Point mutations in a nanobody against a Rhizobium/Agrobacterium DUF6894 protein

The target is a DUF6894 domain-containing protein from the Rhizobium/Agrobacterium group: MTRYFFQIRRGGVTITDEEGDEFDSIDEAHANAIRAVRELLAARIKNGAMILDEHMEIRDETGALVVAVSFHDVIKRHLGR

The starting nanobody, numbered sequentially rather than by an antibody scheme, is: QVQLVESGGGLVQAGDSLRLSCAASGLIIDIASLGWFRQAPGREREFVASINWRGRTSYGTDSVKGRFAISRDNAKNTMYLQMNSLKPEDTAVYYCAARVGSRRGGPYDYWGQGTQVTVSS

Predicted complex (target, then binder):
Amino acid sequence: MTRYFFQIRRGGVTITDEEGDEFDSIDEAHANAIRAVRELLAARIKNGAMILDEHMEIRDETGALVVAVSFHDVIKRHLGR
Amino acid sequence: QVQLVESGGGLVQAGDSLRLSCAASGLIIDIASLGWFRQAPGREREFVASINWRGRTSYGTDSVKGRFAISRDNAKNTMYLQMNSLKPEDTAVYYCAARVGSRRGGPYDYWGQGTQVTVSS
Repeated sequence: MTRYFFQIRRGGVTITDEEGDEFDSIDEAHANAIRAVRELLAARIKNGAMILDEHMEIRDETGALVVAVSFHDVIKRHLGR
Repeated sequence: QVQLVESGGGLVQAGDSLRLSCAASGLIIDIASLGWFRQAPGREREFVASINWRGRTSYGTDSVKGRFAISRDNAKNTMYLQMNSLKPEDTAVYYCAARVGSRRGGPYDYWGQGTQVTVSS
């Protein structure tokens, strides 16, 4: 079990995750982040909000960036092209 | 410009239930930490419940825990407080609040105007 922290960068604003969550692997944390981004995007579409240039960053206990999930990249996976 | 608007307050009898709503405009709440506070006449404002953007909840006292439930609906840009088994001591003005940004445990940035809840014997 390793603790990872999910931070959102929305324009110039950073939204931190002070508690973090434990996962068996970075692959599990990454899959969780992709699911969380999908939920955020679905809510944005439902309430008519714009989808901005945003990333969900996965950081370890030292604060180091491990992987980032681009909101735009998640949307691209759902386009039929 | 950000607005938080509470609704659902009113006069009820002990044992009744109410659901308060907090509708946001000018702010997308999906990444906000949200909370409910209340203030009875002559008393200090007290924390009731909070829910962070990951969905983790917290409650102010054991009396509130188990009777009240905070929730959020990001698609409707709205937060709720379900209040069950209401007691006269729950009588107060209820405020919703939102915190956005990276501050750890800091003060809430936005506040509603409040909605009155009155519980009679």

All structures and outcomes here are computed predictions, untested by experiment.

1. The first mutant, I31L, alters a CDR1 isoleucine that rests against the target's R10 and I15. The mutation is predicted to be beneficial. Leucine keeps I15 and exchanges R10 for I8, while the nanobody's W53 also reaches I15. Moving the side chain's branch one carbon outward probably improves its fit to these hydrophobic strand residues. This mutant becomes the template for further mutations.

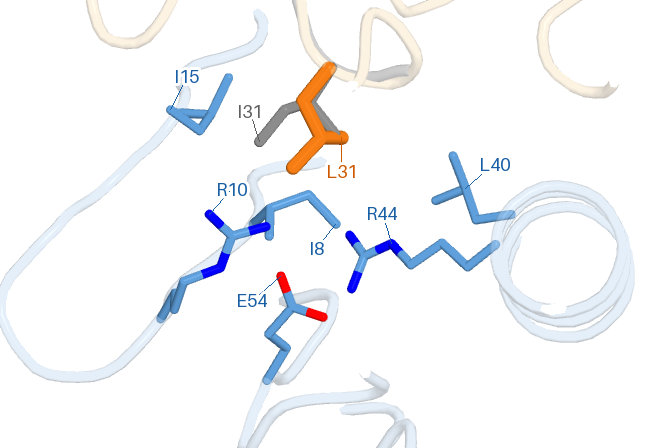
I31L, with the old side chain in gray, the new one in orange, and target residues including I8, R10 and I15 in blue. Only one of the repeated predictions is pictured each time, with dashes for its possible hydrogen bonds; the discussion ignores those that don't recur across predictions.

2. R54S in CDR2 is paired with G101A in CDR3. R54 lies against the target's F6 and D17 and forms a salt bridge with D21, whereas G101 only grazes I15. The pair is predicted to be deleterious, and no reliable binding pose emerges. Serine lacks arginine's reach and charge, but the methyl group added at 101 could also be responsible.

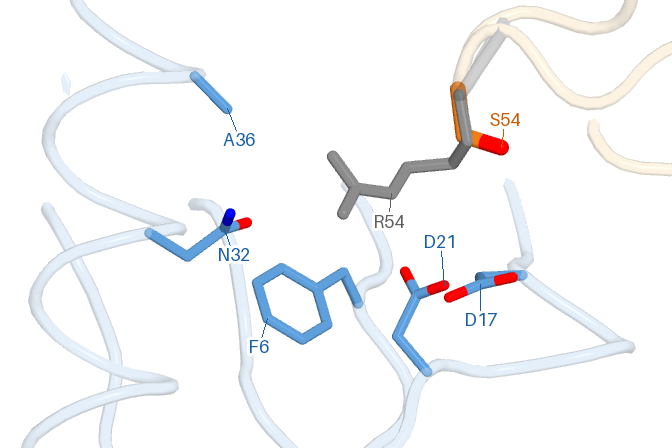
R54S, overlaid on the template's pose, with target residues F6, D17 and D21.

3. R104N replaces a CDR3 arginine that has no stable contact with the target in this template. The prediction is neutral. Asparagine touches the target's E18 and hydrogen-bonds to it, but this apparently adds little, and the template keeps R104.

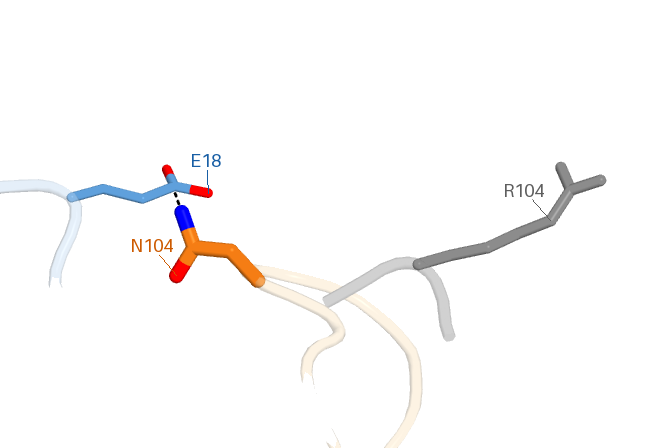
R104N beside target E18, with the template overlaid on the mutant's pose.

4. R54Y and R56K change CDR2 together. R54 contacts the target's F6, D17 and D21, while R56 forms salt bridges with D17, E19 and D21 and a hydrogen bond to the G20 backbone. This mutant is predicted to be deleterious and cannot be placed confidently. Lysine retains the charge, but not the flat guanidinium group that lets arginine engage several acceptors at once. That may matter on this acidic stretch, although the tyrosine's effect cannot be separated out.

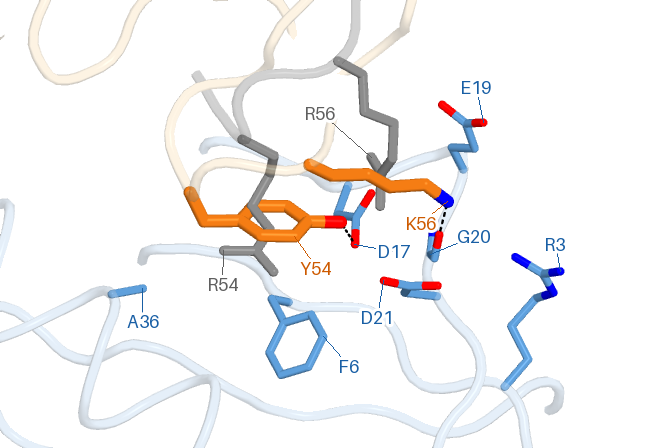
R54Y and R56K with target residues F6, D17, E19, G20 and D21.

5. L31I restores isoleucine where leucine meets the target's I8 and I15, and R56T replaces the arginine that bridges D17, E19 and D21. The predicted effect is deleterious, with no dependable pose. Isoleucine is already known to rank below leucine here, and a short, uncharged threonine probably adds to the loss by giving up the salt bridges.

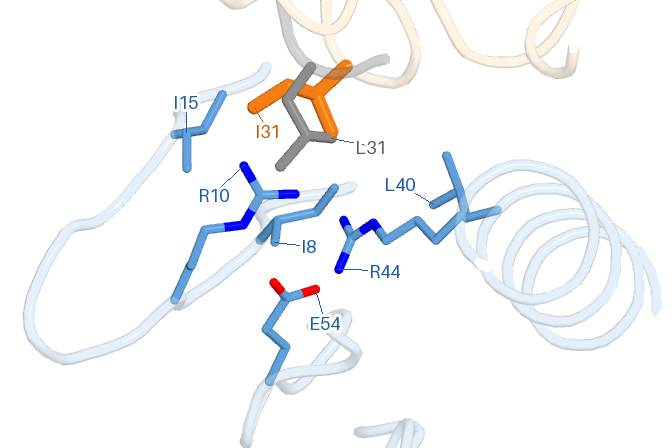
L31I among target residues including I8, R10 and I15.

6. N52S shortens a CDR2 residue with no persistent target contact, and G101L enlarges the glycine that brushes the target's I15. Together they are predicted to be deleterious, leaving the pose uncertain. The template's sparse contacts do not explain this. Both mutants with a side chain at 101 have lost, so CDR3 may need glycine's small size or flexibility, but neither isolates that change.

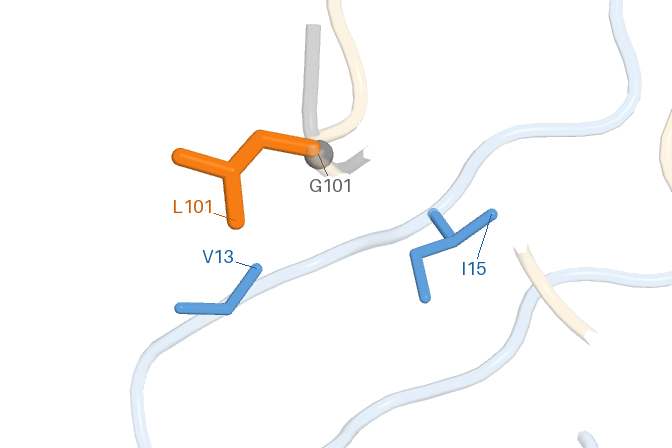
G101L near target residues V13 and I15.

7. R54Y returns, now with R103K in CDR3. R54 touches the target's F6, D17 and D21, and R103 has no lasting contact. The combination is predicted to be beneficial. Y54 lies against F6, D17 and G20 and hydrogen-bonds to D17 and the G20 backbone, while its own backbone bonds to the target's N32 and R35. K103 meets E18, and the nanobody's W53 trades packing on F6 and I15 for contact with D17 and a hydrogen bond to the F6 backbone. A ring tipped with a hydroxyl plausibly suits this partly aromatic, partly polar site, though lysine may share the credit. Both mutations enter the template, and their success casts suspicion on R56K in mutant 4.

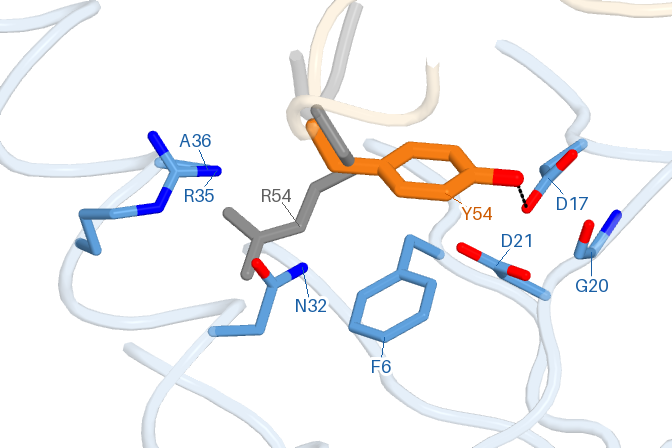
R54Y with target residues F6, D17, G20, N32 and R35, the previous template overlaid on the mutant's pose.

8. R104N is tried on the new template, where the arginine just skims the target's E18. This time it is predicted to be strongly deleterious, and no convincing pose remains. So light a contact does not account for the loss. Perhaps R104 now supports the loop's shape, or its charge matters more near the acidic target. A mutation that is neutral in one background need not be so in another.

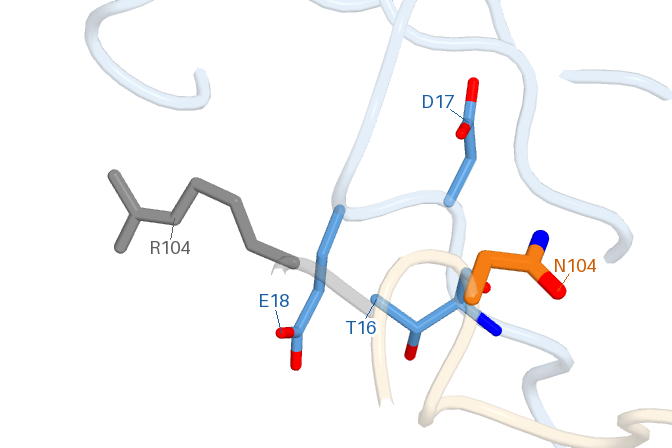
R104N, overlaid on the template's pose, near target residues T16, D17 and E18.

9. S102T adds a methyl group to a closely engaged CDR3 serine. S102 pairs backbone to backbone with the target's T16 and E18, and also hydrogen-bonds to D17 and the backbone of E18 and E19. The mutation is predicted to be strongly deleterious, with no trustworthy pose. Threonine keeps the hydroxyl, so the likely problem is extra bulk where the two chains must approach closely.

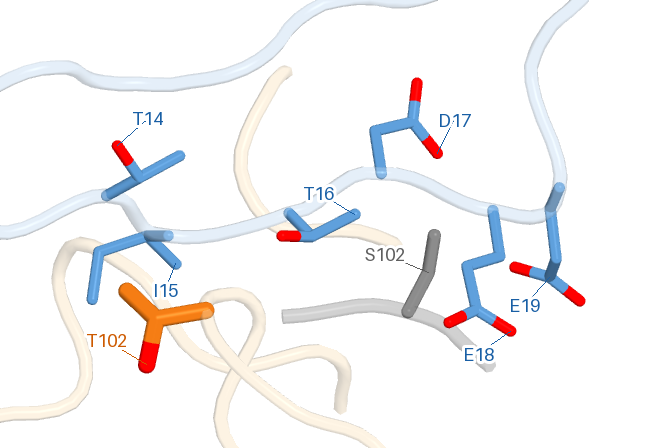
S102T, overlaid on the template's pose, along target residues T14 to E19.

10. D30M and R56K alter CDR1 and CDR2, respectively. D30 rests on the target's L40 and forms a salt bridge with R44, and R56 pairs with E19 and D21. A strongly deleterious effect is predicted, and the nanobody finds no clear position. Methionine cannot make the salt bridge to R44, and lysine may replace arginine poorly. Either could explain the result.

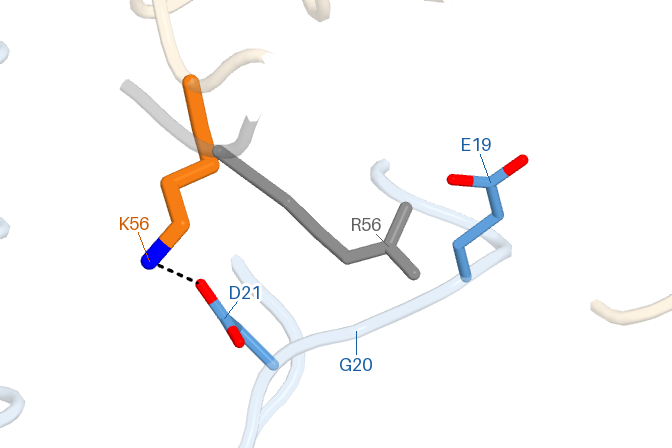
R56K with target residues E19, G20 and D21.

11. Y54W enlarges the ring that contacts the target's F6, D17 and G20, while R104V removes the arginine at the edge of E18. The mutant is predicted to be strongly deleterious and yields no credible pose. Tryptophan lacks the hydroxyl and may be too wide, but mutant 8 shows that replacing R104 can cause such a loss by itself.

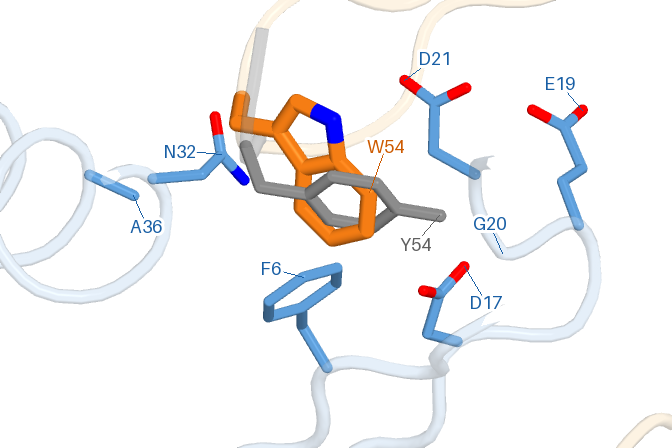
Y54W among target residues including F6, D17, G20 and N32.

12. G55L puts a side chain on a CDR2 glycine that makes only glancing contact with the target's R35. It is predicted to be strongly beneficial. Leucine settles against A36 and E39 on the target helix. The nanobody's Y54 leaves G20 and reaches the target's M56, while its R56 gains F23 and a hydrogen bond to the E22 backbone, and its L31 loses I15. Leucine probably covers a bare patch of helix and helps CDR2 seat more snugly. L55 joins the template.

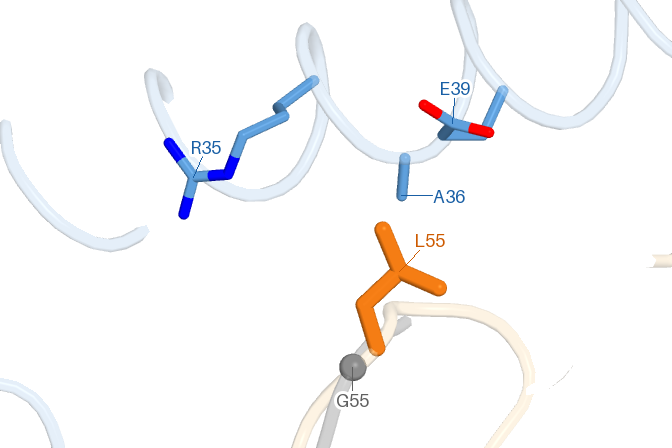
G55L against target residues R35, A36 and E39.

13. L31I and Y54R return both positions to their starting residues. L31 now touches the target's I8 and L40, and Y54 contacts the target's F6, D17, N32 and M56. The double reversion is predicted to be strongly deleterious, and the pose becomes unreliable. Both residues allow a pose in the starting nanobody, so they may be poorly suited to the way the loops now sit. Their separate shares are unknown.

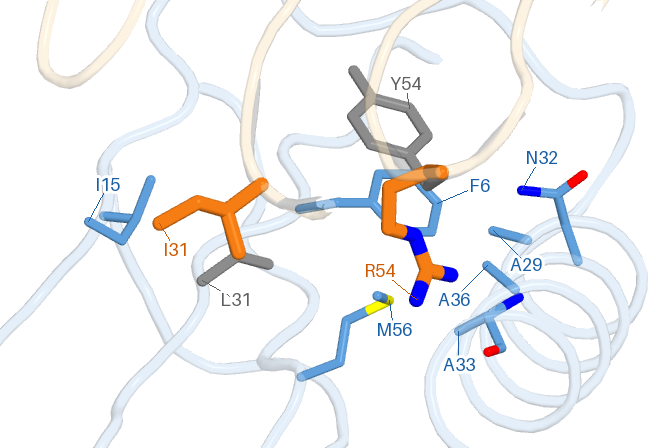
Y54R and L31I, overlaid on the template's pose, with target residues including F6, I15, N32 and M56.

14. L55V shortens the leucine lying on the target's A36 and E39. The prediction is strongly deleterious. Valine holds no steady contact, and the nanobody's R56 loses the target's E22 and F23. L31 and Y54 recover their earlier contacts with the target's I15 and G20, so the interface partly reverts to its G55 arrangement. Hydrophobicity alone seems insufficient at 55 without the length to reach the helix.

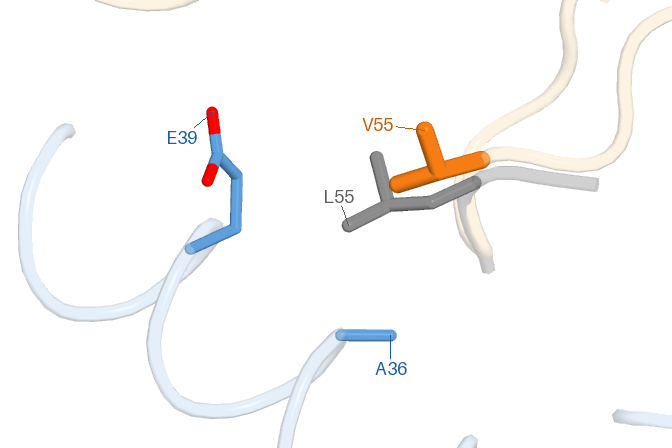
L55V with target residues A36 and E39.

15. R56K is combined with S102R. R56 forms a salt bridge with the target's D21, bonds to the E22 backbone and lies on F23, while S102 hydrogen-bonds along T16 to E19. The two are predicted to be strongly deleterious. K56 merely rests against D21, and R102 only brushes V13, T14, T16 and E18. The nanobody's framework residue A75 also loses its backbone bond to the target's N47. Positive charge evidently cannot substitute for well-placed hydrogen bonds, though both positions suffer and neither can take the blame alone.

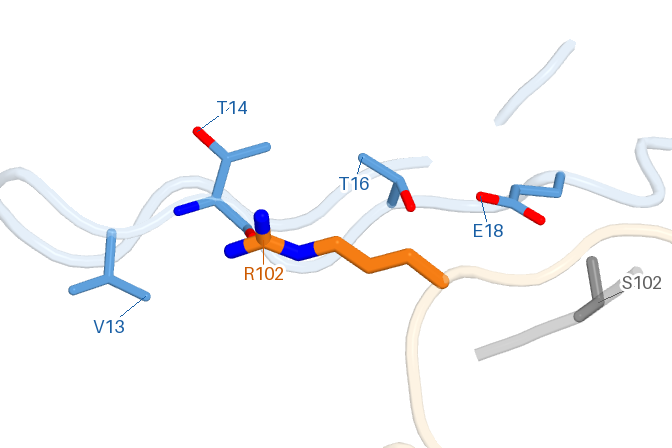
S102R near target residues V13, T14, T16 and E18, with the template overlaid on the mutant's pose.

16. L31F introduces a ring where leucine touches the target's I8 and L40, and Y54S removes the ring lying against the target's F6, D17 and M56. This exchange is predicted to be strongly deleterious, with no well-defined pose. Serine probably leaves a gap at 54, as it may in mutant 2, so the result says little about phenylalanine at 31.

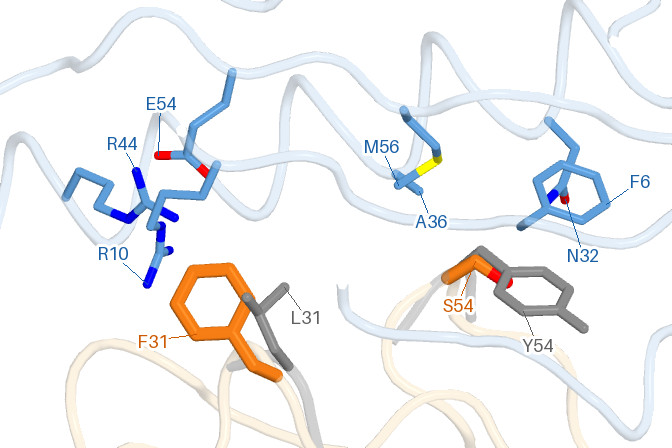
Y54S and L31F, overlaid on the template's pose, with target residues including F6, R10, R44 and M56.

17. I28L and L31Y both lie in CDR1. I28 has no regular contact with the target, and L31 sits against its I8 and L40. The mutant is predicted to be beneficial. Y31 keeps those partners, adds R10 and I15, and hydrogen-bonds to the target's R44 and E54, although the nanobody's V100 and K103 lose their contacts with I15 and E18. Tyrosine seems to span the hydrophobic patch and reach its charged rim. L28 still makes no steady contact, but an indirect contribution cannot be excluded. Both mutations are carried into the template.

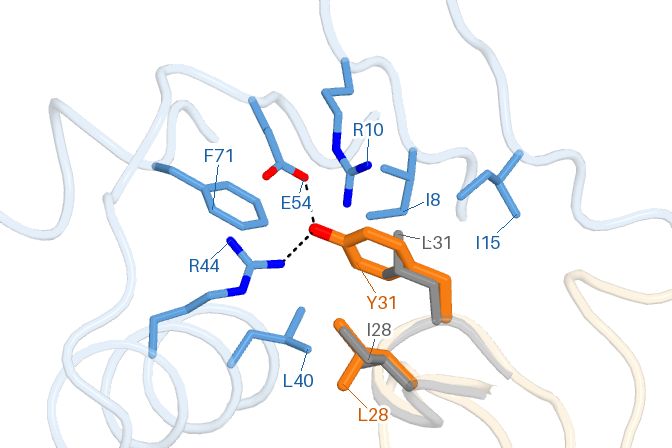
L31Y and I28L with target residues including I8, R10, I15, L40, R44 and E54.

18. R56Y replaces the arginine that engages the target's D21, E22 and F23. On its own, this mutation is predicted to be strongly deleterious. Tyrosine still lies against D21 and F23, but the salt bridge and the bond to the E22 backbone are gone. The nanobody's N52 and Y54 pick up hydrogen bonds to D21, while S102 loses some of its bonds to E18 and E19. Together with the lysine and threonine mutants, this suggests that 56 needs both arginine's charge and its hydrogen-bonding geometry.

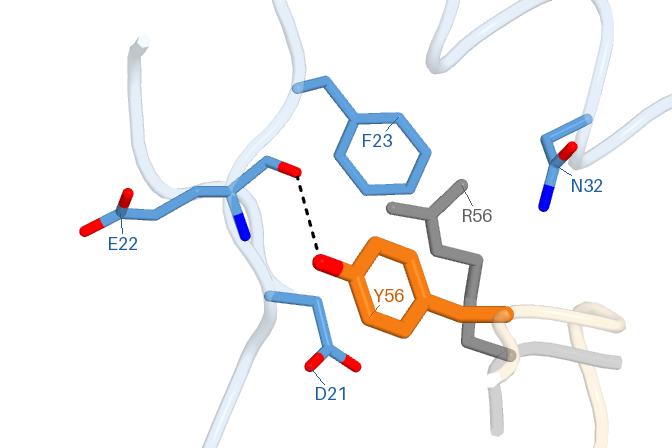
R56Y with target residues D21, E22, F23 and N32.

19. R99E and G101D introduce acidic residues into CDR3, where R99 forms a salt bridge with the target's E19 and G101 lightly touches I15 and T16. The predicted outcome is strongly deleterious. Neither new residue keeps a contact. The nanobody's S102 loses its backbone pairing with T16, and W53 loses I8 and its bond to the F6 backbone. Repulsion from the target's acidic loop is a likely cause, and losing glycine may also distort CDR3.

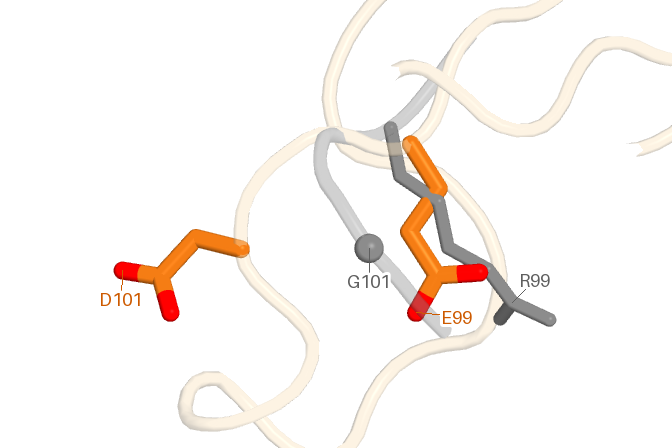
G101D and R99E, with the template overlaid on the mutant's pose and no target residue close enough to be drawn.

The best design overall is mutant 17, which differs from the start by I28L, I31Y, R54Y, G55L and R103K. It ranks far above the starting nanobody and has a confidently predicted interface. Its sequence is: QVQLVESGGGLVQAGDSLRLSCAASGLLIDYASLGWFRQAPGREREFVASINWYLRTSYGTDSVKGRFAISRDNAKNTMYLQMNSLKPEDTAVYYCAARVGSKRGGPYDYWGQGTQVTVSS

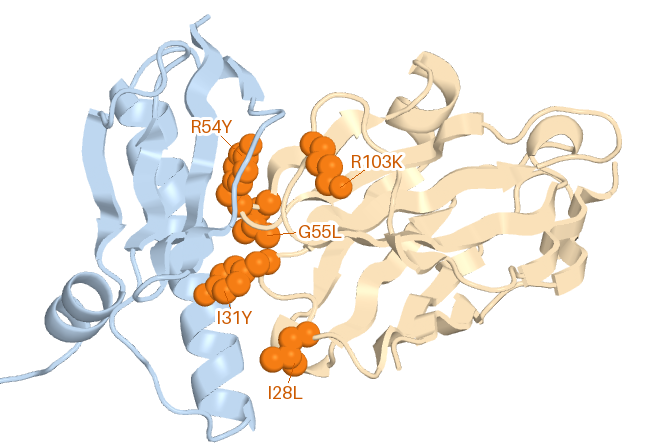
The final complex, with the target in pale blue, the nanobody in pale orange and the mutated side chains as orange spheres.

The predictions favor a binder that covers this target's hydrophobic strand and helix surfaces while offering hydrogen-bond donors and positive charge to its acidic stretch, D17 to E22. In CDR1, they favor tyrosine at 31, with its ring on the target's I8, I15 and L40 and its hydroxyl near R44 and E54, alongside an aspartate at 30 that pairs with R44. In CDR2, they favor W53 against the target's I8, tyrosine at 54 against F6 and D17, a hydrophobic side chain as long as leucine at 55 to reach A36, and arginine at 56 for D21. In CDR3, the small S102 hydrogen-bonds along the target's backbone and R99 pairs with E19, while the framework's A75 rests on the target's A43 and K46.

The clearest things to avoid, based on single mutations, are valine at 55, tyrosine at 56, added bulk at 102 and, in the later background, asparagine at 104. Double mutants also argue, less directly, against lysine at 56, serine at 54, any side chain at 101 and acidic residues in CDR3. Even conservative substitutions can be predicted to cost a great deal at this interface, so each is best judged in the background where it will be used.